# Antibody variants against the fluoride channel FluC

Target, the bacterial fluoride-specific ion channel FluC: MFEKLALVALAGAAGTLARYWLSGVVYEVAGRDFPWGTAVVNILGCFLFGLVWELGGERMLLRTESRLVLLTGFMGAFTTFSTFIFESSAFLEDGRILPALANVGFQTVLGFAAMFGGLLLGRLL

Starting antibody Fv, with all chains numbered sequentially: VH: EVQLVESGGGLVQPGGSLRLSCAASGFTFSSRSMNWVRQAPGKGLEWVGEIKDKANGDTTHYAESVKGRFTISRDDSKNSLYLQMNSLKTEDTAVYYCARTGLRFGNPGGIPSGLDPWGQGTTVTVSS VL: DIVMTQTPLSLSVTPGQPASISCKSSQSLVDSDGYTYLNWVLQKPGQSPQRLIYEASNRDSGVPDRFSGSGSGTDFTLKISRVEAEDVGVYYCMQSLEPPTFGQGTKLEIK

Structure prediction before any mutation:
Amino acid sequence: MFEKLALVALAGAAGTLARYWLSGVVYEVAGRDFPWGTAVVNILGCFLFGLVWELGGERMLLRTESRLVLLTGFMGAFTTFSTFIFESSAFLEDGRILPALANVGFQTVLGFAAMFGGLLLGRLL
Amino acid sequence: EVQLVESGGGLVQPGGSLRLSCAASGFTFSSRSMNWVRQAPGKGLEWVGEIKDKANGDTTHYAESVKGRFTISRDDSKNSLYLQMNSLKTEDTAVYYCARTGLRFGNPGGIPSGLDPWGQGTTVTVSS
Amino acid sequence: DIVMTQTPLSLSVTPGQPASISCKSSQSLVDSDGYTYLNWVLQKPGQSPQRLIYEASNRDSGVPDRFSGSGSGTDFTLKISRVEAEDVGVYYCMQSLEPPTFGQGTKLEIK
Repeated sequence: MFEKLALVALAGAAGTLARYWLSGVVYEVAGRDFPWGTAVVNILGCFLFGLVWELGGERMLLRTESRLVLLTGFMGAFTTFSTFIFESSAFLEDGRILPALANVGFQTVLGFAAMFGGLLLGRLL
Repeated sequence: EVQLVESGGGLVQPGGSLRLSCAASGFTFSSRSMNWVRQAPGKGLEWVGEIKDKANGDTTHYAESVKGRFTISRDDSKNSLYLQMNSLKTEDTAVYYCARTGLRFGNPGGIPSGLDPWGQGTTVTVSS
Repeated sequence: DIVMTQTPLSLSVTPGQPASISCKSSQSLVDSDGYTYLNWVLQKPGQSPQRLIYEASNRDSGVPDRFSGSGSGTDFTLKISRVEAEDVGVYYCMQSLEPPTFGQGTKLEIK
């Protein structure tokens, strides 16, 4: 019980740091005119979530507790819905409806594609 | 389209008063900090002051050269920024620009990024 | 007040040649959040100022790749790799840490 909660907390901290650093790197490379940092962490997180889910379920490579730590702890902190919504709303506040819709649509579509890609890869391994 | 349009400039004698206006459109005015910047003829840019957004209590800050003489205000219902200039001096002669505090994406979502956009400016001349 | 010092104050450049403008601040422009509050502003002849570069090195949208910003702490540089006729104007560095102040400006002219 206590060990499980501690591991989930540590994984959450690691997930937060990973999001912070990866989004920062993406913003340095891709510029700050579009929320690429948030997009990359969300889409990559969808892929990794699918992969971890399949590896833990069928291959016995990950125990149920390890899936909790990785998926609830790490992935829960690595992706962000609130930042994604904030950034989309910032376009709307600037009167830029098309970029707002593009951000929402693009992340949703690629998020699904990444999730299915991760699930598929996990099944093949 | 984000636009800022200044008005109210003119000729005034030293010791006089003048009120400048800046009409904003194309964005949520009440959520953004606003600035006044001036440029004396043939000179560089000088920041005059700012007014914070509604969430930060519309607090104002001023350059030392104008503190006590100029007052910045805003009317969010009219999407308008104002600069009340009192006790005008000849060195206040300048083109006055309004400018919005810029934002760009980053962690945690948005970071301040200079001034963007700028208005076209309105000319204030203080002379006898 | 943070004093911003630009050099040179005037620059005459042959088209296609590089140009470099230096900006020094009286104190560090890096805040505790890790961001650098140094901006570059361009005022073309007869126009209002416009943002060119923010956070020392990020080009605003629509700014050509030939513009690049760099620098650390107190020393900053704006470079134009190949100057074009449309680049003429006055370039200002501006700190936005608090309260905003501008450099004296650098007038760029075509030789």

All structures and outcomes here were predicted computationally, and none was checked by experiment.

## Step 1

Binding was evaluated for heavy-chain Ser31→Tyr, which was predicted to hurt it. This CDR-H1 serine had only grazed target Glu93. The tyrosine variant could not be placed reliably on the target, so contacts did not explain the loss.

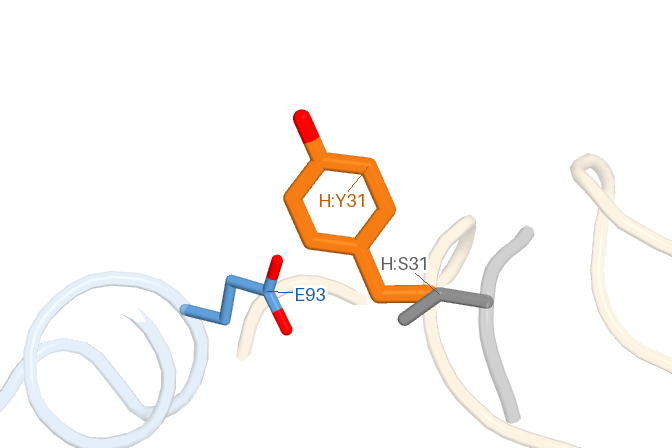
Heavy-chain Ser31→Tyr near target Glu93, with the old side chain gray, the new one orange and the target blue. Throughout, dashed lines are the polar contacts of just the one model drawn; the text follows the consensus of the predictions, so the two can differ.

## Step 2

The light-chain Ser61→Phe variant was expected to bind less tightly than the working design, still the starting sequence. The serine, in CDR-L2, had lightly touched target Asp33. A hydrophobic ring may have suited that charged neighbor poorly, although the variant's binding geometry was uncertain.

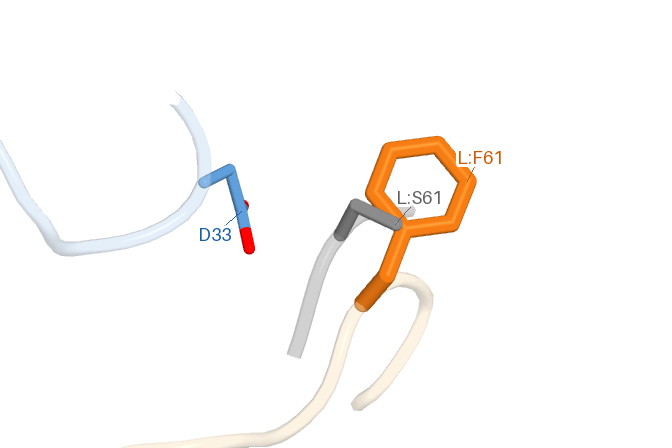
Light-chain Ser61→Phe near target Asp33.

## Step 3

Given heavy-chain Gly109→Ala, the antibody was predicted to bind worse. This CDR-H3 glycine had skimmed target Thr83, Phe86 and Glu87. One added methyl group left no dependable complex, suggesting tight space or a backbone conformation that favored glycine.

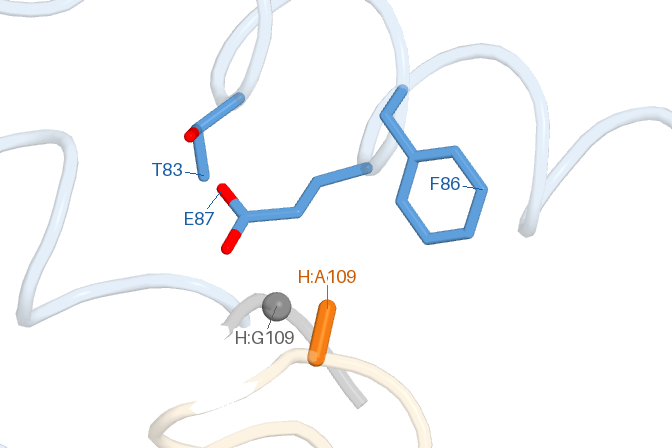
Heavy-chain Gly109→Ala with target Thr83, Phe86 and Glu87.

## Step 4

Heavy-chain Gly109→Arg weakened predicted binding. Arginine could in principle have paired with target Glu87, but no convincing arrangement emerged. Together with the alanine result, this suggested that losing glycine mattered more than the replacement's chemistry.

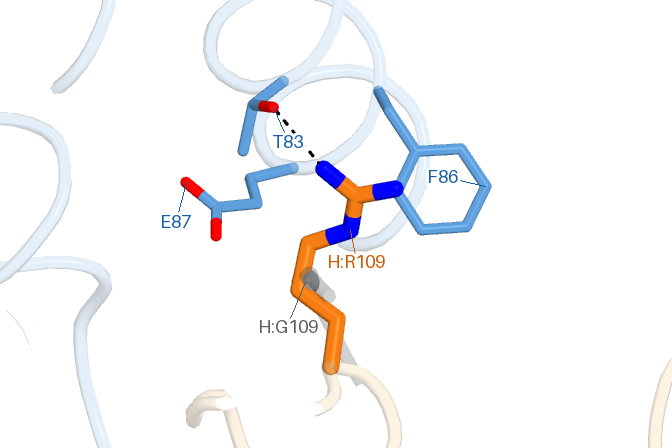
Heavy-chain Gly109→Arg with target Thr83, Phe86 and Glu87.

## Step 5

Heavy-chain Gly106→Leu with light-chain Asn58→Asp/Asp60→Lys appeared to impair modelled binding. The CDR-H3 glycine had brushed target Tyr27, Arg32 and Glu87. In CDR-L2, the asparagine had just reached target Arg32, while the aspartate had no consistent partner. The resulting complex was uncertain, and no single change could be blamed.

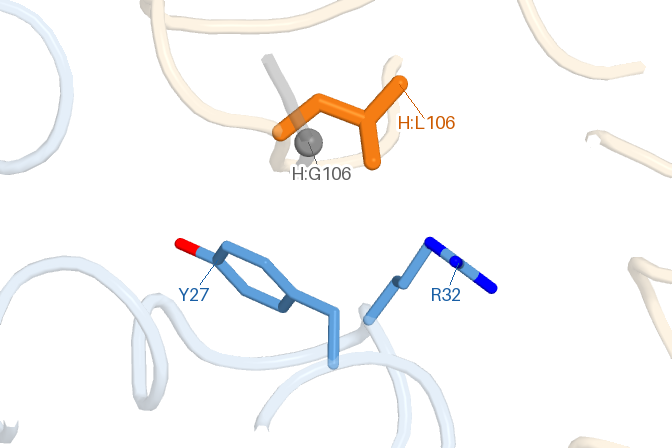
Heavy-chain Gly106→Leu with target Tyr27 and Arg32.

## Step 6

Relative to the working design, heavy-chain Phe105→Asn weakened the predicted association. This CDR-H3 phenylalanine had nestled against target Tyr27, Asp33, Phe34, Pro35, Glu87 and Phe91, while its backbone hydrogen-bonded to target Arg32. The variant lacked a well-defined binding mode, probably because a small polar amide could not replace the ring's broad packing.

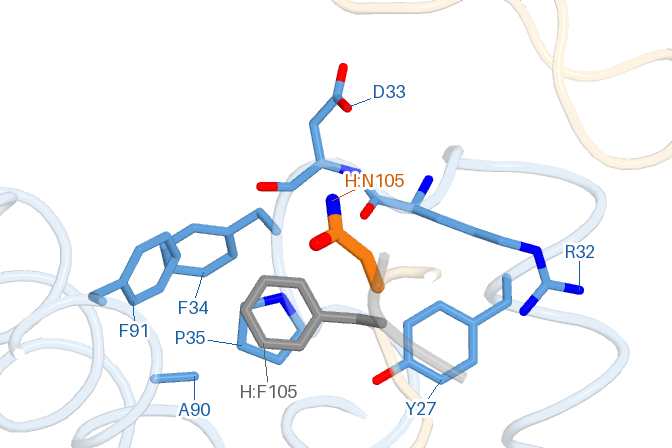
Heavy-chain Phe105→Asn, overlaid on the earlier design's pose, among target residues including Tyr27, Phe34, Pro35 and Phe91.

## Step 7

Light-chain Asn58→Phe was evaluated and greatly helped predicted binding. Where asparagine had scarcely met target Arg32, phenylalanine lay against target Glu28, Gly31 and Arg32, at the junction of a helix and a loop. Light-chain Tyr35 also gained packing against target Arg32. The ring plausibly covered surface that the shorter amide had left exposed. This variant became the working design.

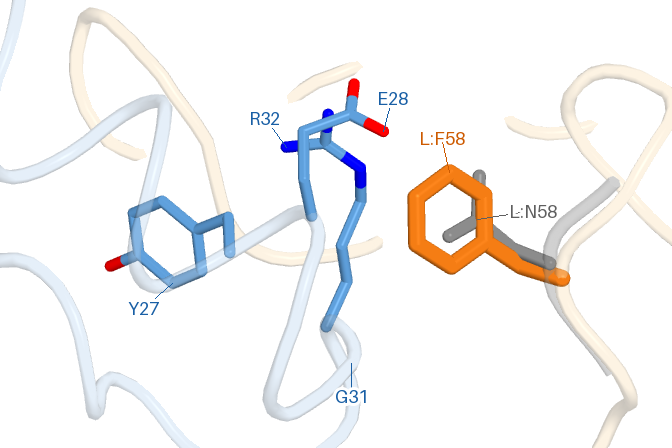
Light-chain Asn58→Phe with target Tyr27, Glu28, Gly31 and Arg32.

## Step 8

The light-chain Tyr54→Trp variant was expected to bind far less tightly than the working design. The framework tyrosine had rested against target Arg32. The bulkier indole may have crowded that site, but there was no trustworthy complex to confirm this.

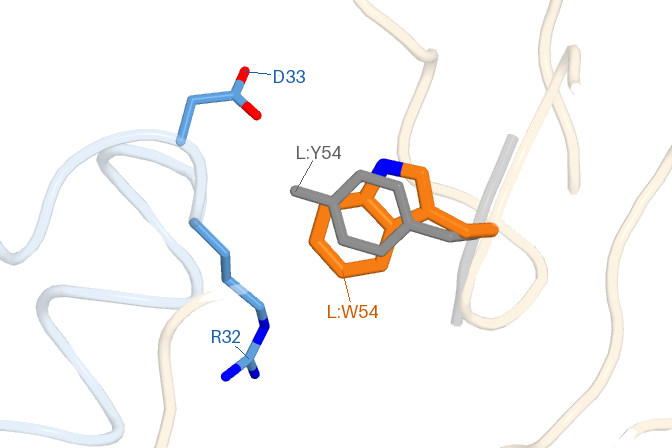
Light-chain Tyr54→Trp near target Arg32 and Asp33.

## Step 9

With heavy-chain Phe105→Tyr, the antibody was predicted to bind worse. Tyrosine kept most contacts and added a hydrogen bond to the backbone of target Glu87, but lost packing against target Arg32. Burying the hydroxyl may have cost more than the new bond repaid.

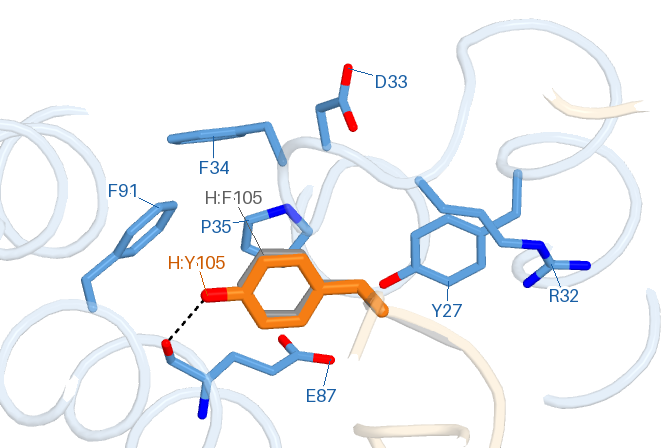
Heavy-chain Phe105→Tyr among target residues including Tyr27, Arg32, Glu87 and Phe91.

## Step 10

Heavy-chain Arg100→Lys left computed binding essentially unchanged. Lysine preserved this CDR-H3 position's salt bridge to target Asp94, suggesting that either positive side chain served. Heavy-chain Arg32 gained a salt bridge to target Glu93 without evident net benefit. The working design kept arginine.

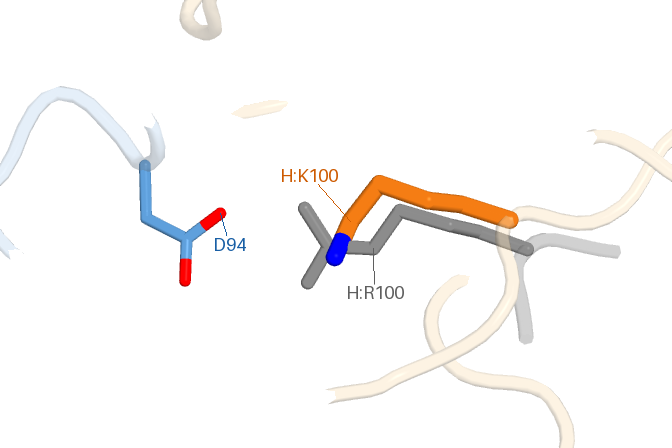
Heavy-chain Arg100→Lys near target Asp94.

## Step 11

Heavy-chain Gly110→Arg appeared to improve modelled binding. The CDR-H3 glycine had made only glancing contact with target Phe86, whereas arginine lay against target Ala90 and formed salt bridges with target Glu93 and Asp94. Heavy-chain Arg100 lost its own bridge to that aspartate. Elsewhere, heavy-chain Asn107 gained packing against target Ser23, and light-chain Tyr54 hydrogen-bonded to the backbone of target Arg32. A long cation reaching both acids probably outweighed the lost bridge, and the change was kept.

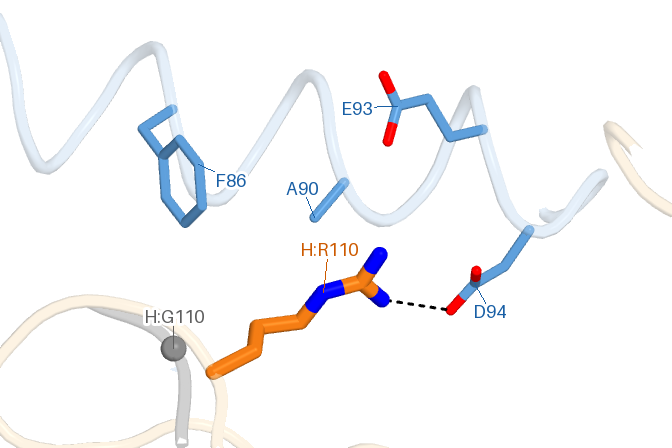
Heavy-chain Gly110→Arg with target Phe86, Ala90, Glu93 and Asp94.

## Step 12

Relative to the working design, heavy-chain Asn107→Gly with light-chain Tyr35→Asn/Phe58→Tyr sharply weakened the predicted association. Glycine gave up the CDR-H3 asparagine's packing and hydrogen bonds with target Tyr20 and Ser23. Both new light-chain residues hydrogen-bonded to target Arg32, but the CDR-L1 ring that had rested against it was gone.

Heavy-chain Arg104 also lost its salt bridge to target Asp33 and sat near the like charge of target Arg32, to which heavy-chain Phe105 lost a backbone hydrogen bond. The new bonds apparently could not offset this disruption, though each change's share remained unresolved.

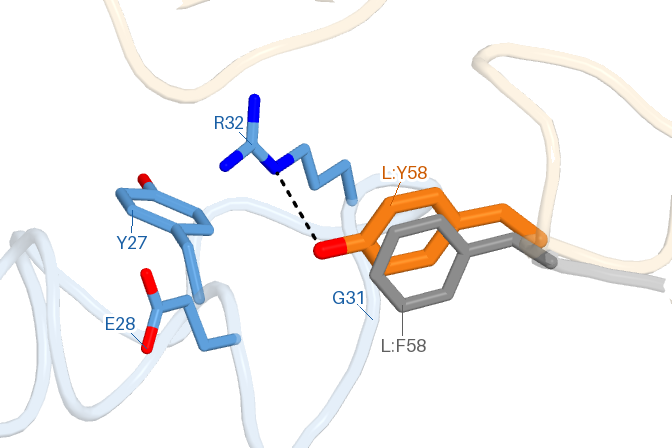
Light-chain Phe58→Tyr with target Tyr27, Glu28, Gly31 and Arg32.

## Step 13

Binding was evaluated for heavy-chain Thr28→Ile/Arg104→Ser with light-chain Phe58→Tyr, a combination predicted to hurt it. Isoleucine kept the packing and backbone pairing with target Glu93 but lost threonine's additional hydrogen bond. Serine gave up the salt bridge to target Asp33 and hardly reached target Arg32. Tyrosine exchanged contact with target Glu28 for packing and a hydrogen bond with target Arg32. Any of these could have contributed.

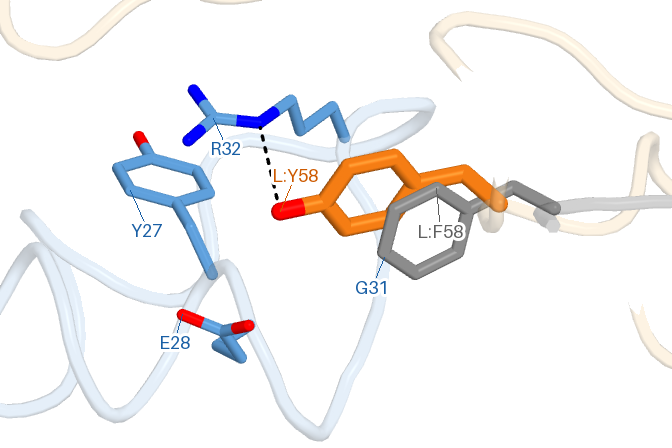
Light-chain Phe58→Tyr beside target Tyr27, Glu28, Gly31 and Arg32.

## Step 14

The variant combining heavy-chain Arg104→Tyr/Ile111→Glu with light-chain Tyr35→Asn was expected to bind far less tightly. The new tyrosine still leaned on target Arg32 but could not form a salt bridge with target Asp33. Glutamate lost isoleucine's faint contact with target Arg32, and asparagine replaced ring packing there with a hydrogen bond. Heavy-chain Asn107 also lost packing against target Ser23. The combined loss of packing and charge pairing probably accounted for the decline.

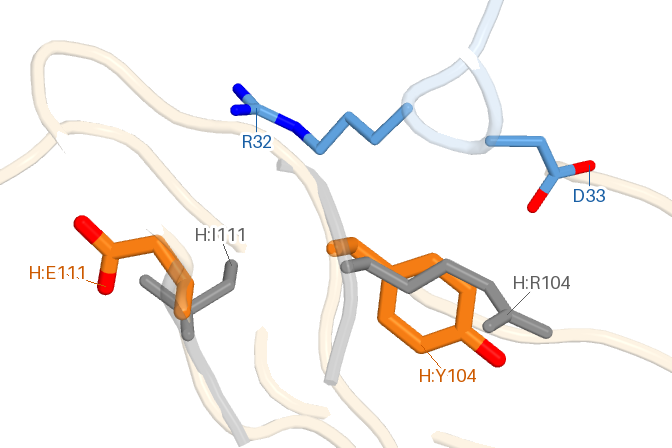
Heavy-chain Arg104→Tyr/Ile111→Glu near target Arg32 and Asp33.

## Step 15

Given heavy-chain Asn107→His, the antibody was predicted to bind worse. Asparagine had packed against target Tyr20 and Ser23, hydrogen-bonding to the former's backbone and to the latter. Histidine retained only the packing against the tyrosine, and heavy-chain Arg110 lost its bridge to target Glu93. The compact amide seemed better shaped for this helix.

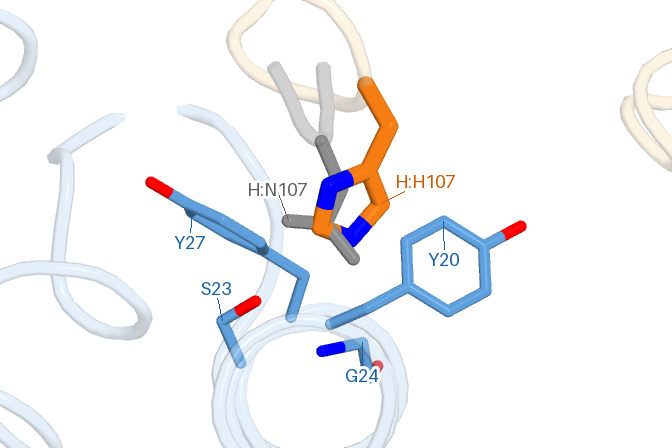
Heavy-chain Asn107→His with target Tyr20, Ser23, Gly24 and Tyr27.

## Step 16

Heavy-chain Gly26→Ile/Thr28→Glu with light-chain Glu55→Asp strengthened predicted binding. In CDR-H1, isoleucine settled against target Gly95, which glycine had only brushed. The new glutamate kept the packing and backbone pairing with target Glu93, though it lost threonine's extra hydrogen bond. In CDR-L2, aspartate preserved the salt bridge to target Arg32. Added packing was a plausible cause, but no change was tested alone. All three entered the working design.

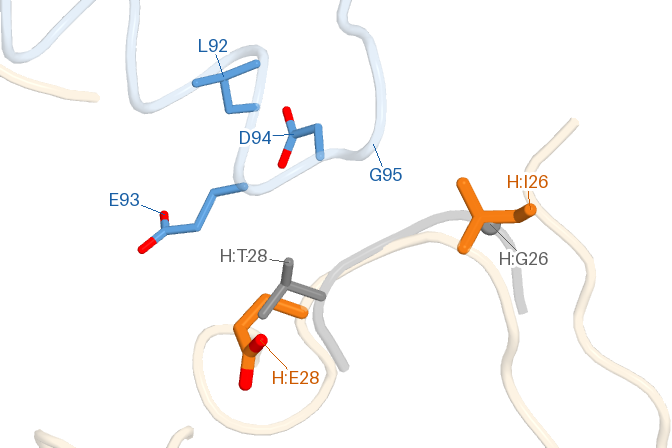
Heavy-chain Gly26→Ile/Thr28→Glu with target Leu92, Glu93, Asp94 and Gly95.

## Step 17

Heavy-chain Asn107→Gly appeared to impair modelled binding severely. The hydrogen bonds and packing with target Tyr20 and Ser23 disappeared, and glycine found no stable partner. Made alone, this change supported an anchoring role for the amide and suggested that its removal had contributed to the decline in step 12.

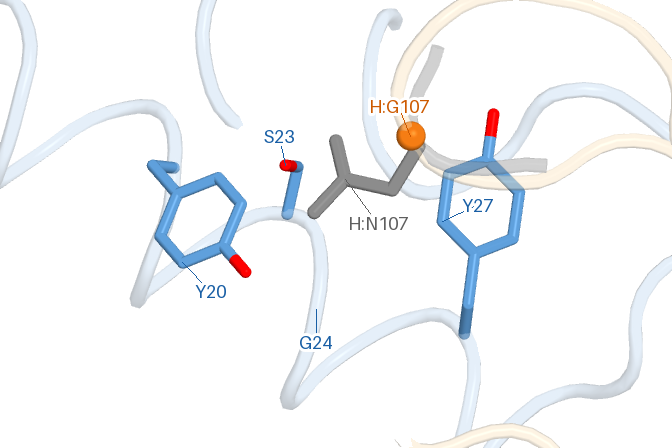
Heavy-chain Asn107→Gly with target Tyr20, Ser23, Gly24 and Tyr27.

## The resulting design

The best design came from step 16 and was predicted to bind far better than the start. It carried heavy-chain Gly26→Ile/Thr28→Glu/Gly110→Arg and light-chain Glu55→Asp/Asn58→Phe, and its interface was modelled with confidence.

Final sequence: VH: EVQLVESGGGLVQPGGSLRLSCAASIFEFSSRSMNWVRQAPGKGLEWVGEIKDKANGDTTHYAESVKGRFTISRDDSKNSLYLQMNSLKTEDTAVYYCARTGLRFGNPGRIPSGLDPWGQGTTVTVSS VL: DIVMTQTPLSLSVTPGQPASISCKSSQSLVDSDGYTYLNWVLQKPGQSPQRLIYDASFRDSGVPDRFSGSGSGTDFTLKISRVEAEDVGVYYCMQSLEPPTFGQGTKLEIK

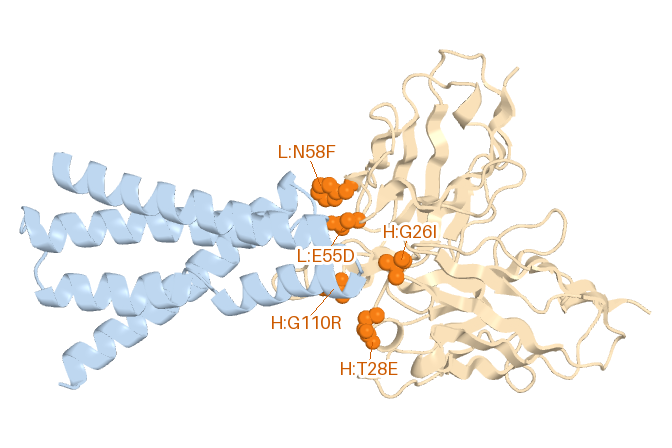
The final complex, with the target pale blue, the antibody pale orange and side chains differing from the start as orange spheres.

## What FluC wanted from a binder

The predictions favored an interface centered on CDR-H3, with heavy-chain Phe105 among the target's aromatic residues and heavy-chain Asn107 hydrogen-bonded to target Tyr20 and Ser23. They also favored complementary charges: heavy-chain Arg110 at target Glu93 and Asp94, and probably heavy-chain Arg104 at target Asp33, although the latter was never changed alone.

Around target Gly31 and Arg32, the preferred arrangement used the rings of light-chain Tyr35, Tyr54 and Phe58, with either acid at light-chain position 55 supplying a salt bridge. Heavy-chain position 28 kept its backbone bond to target Glu93 with every side chain tried, while heavy-chain Ile26 was supported only as part of a combination.

The predictions disfavored replacing heavy-chain Gly109 or Asn107, adding polarity at heavy-chain position 105, enlarging light-chain Tyr54, and substituting aromatic rings for heavy-chain Ser31 or light-chain Ser61.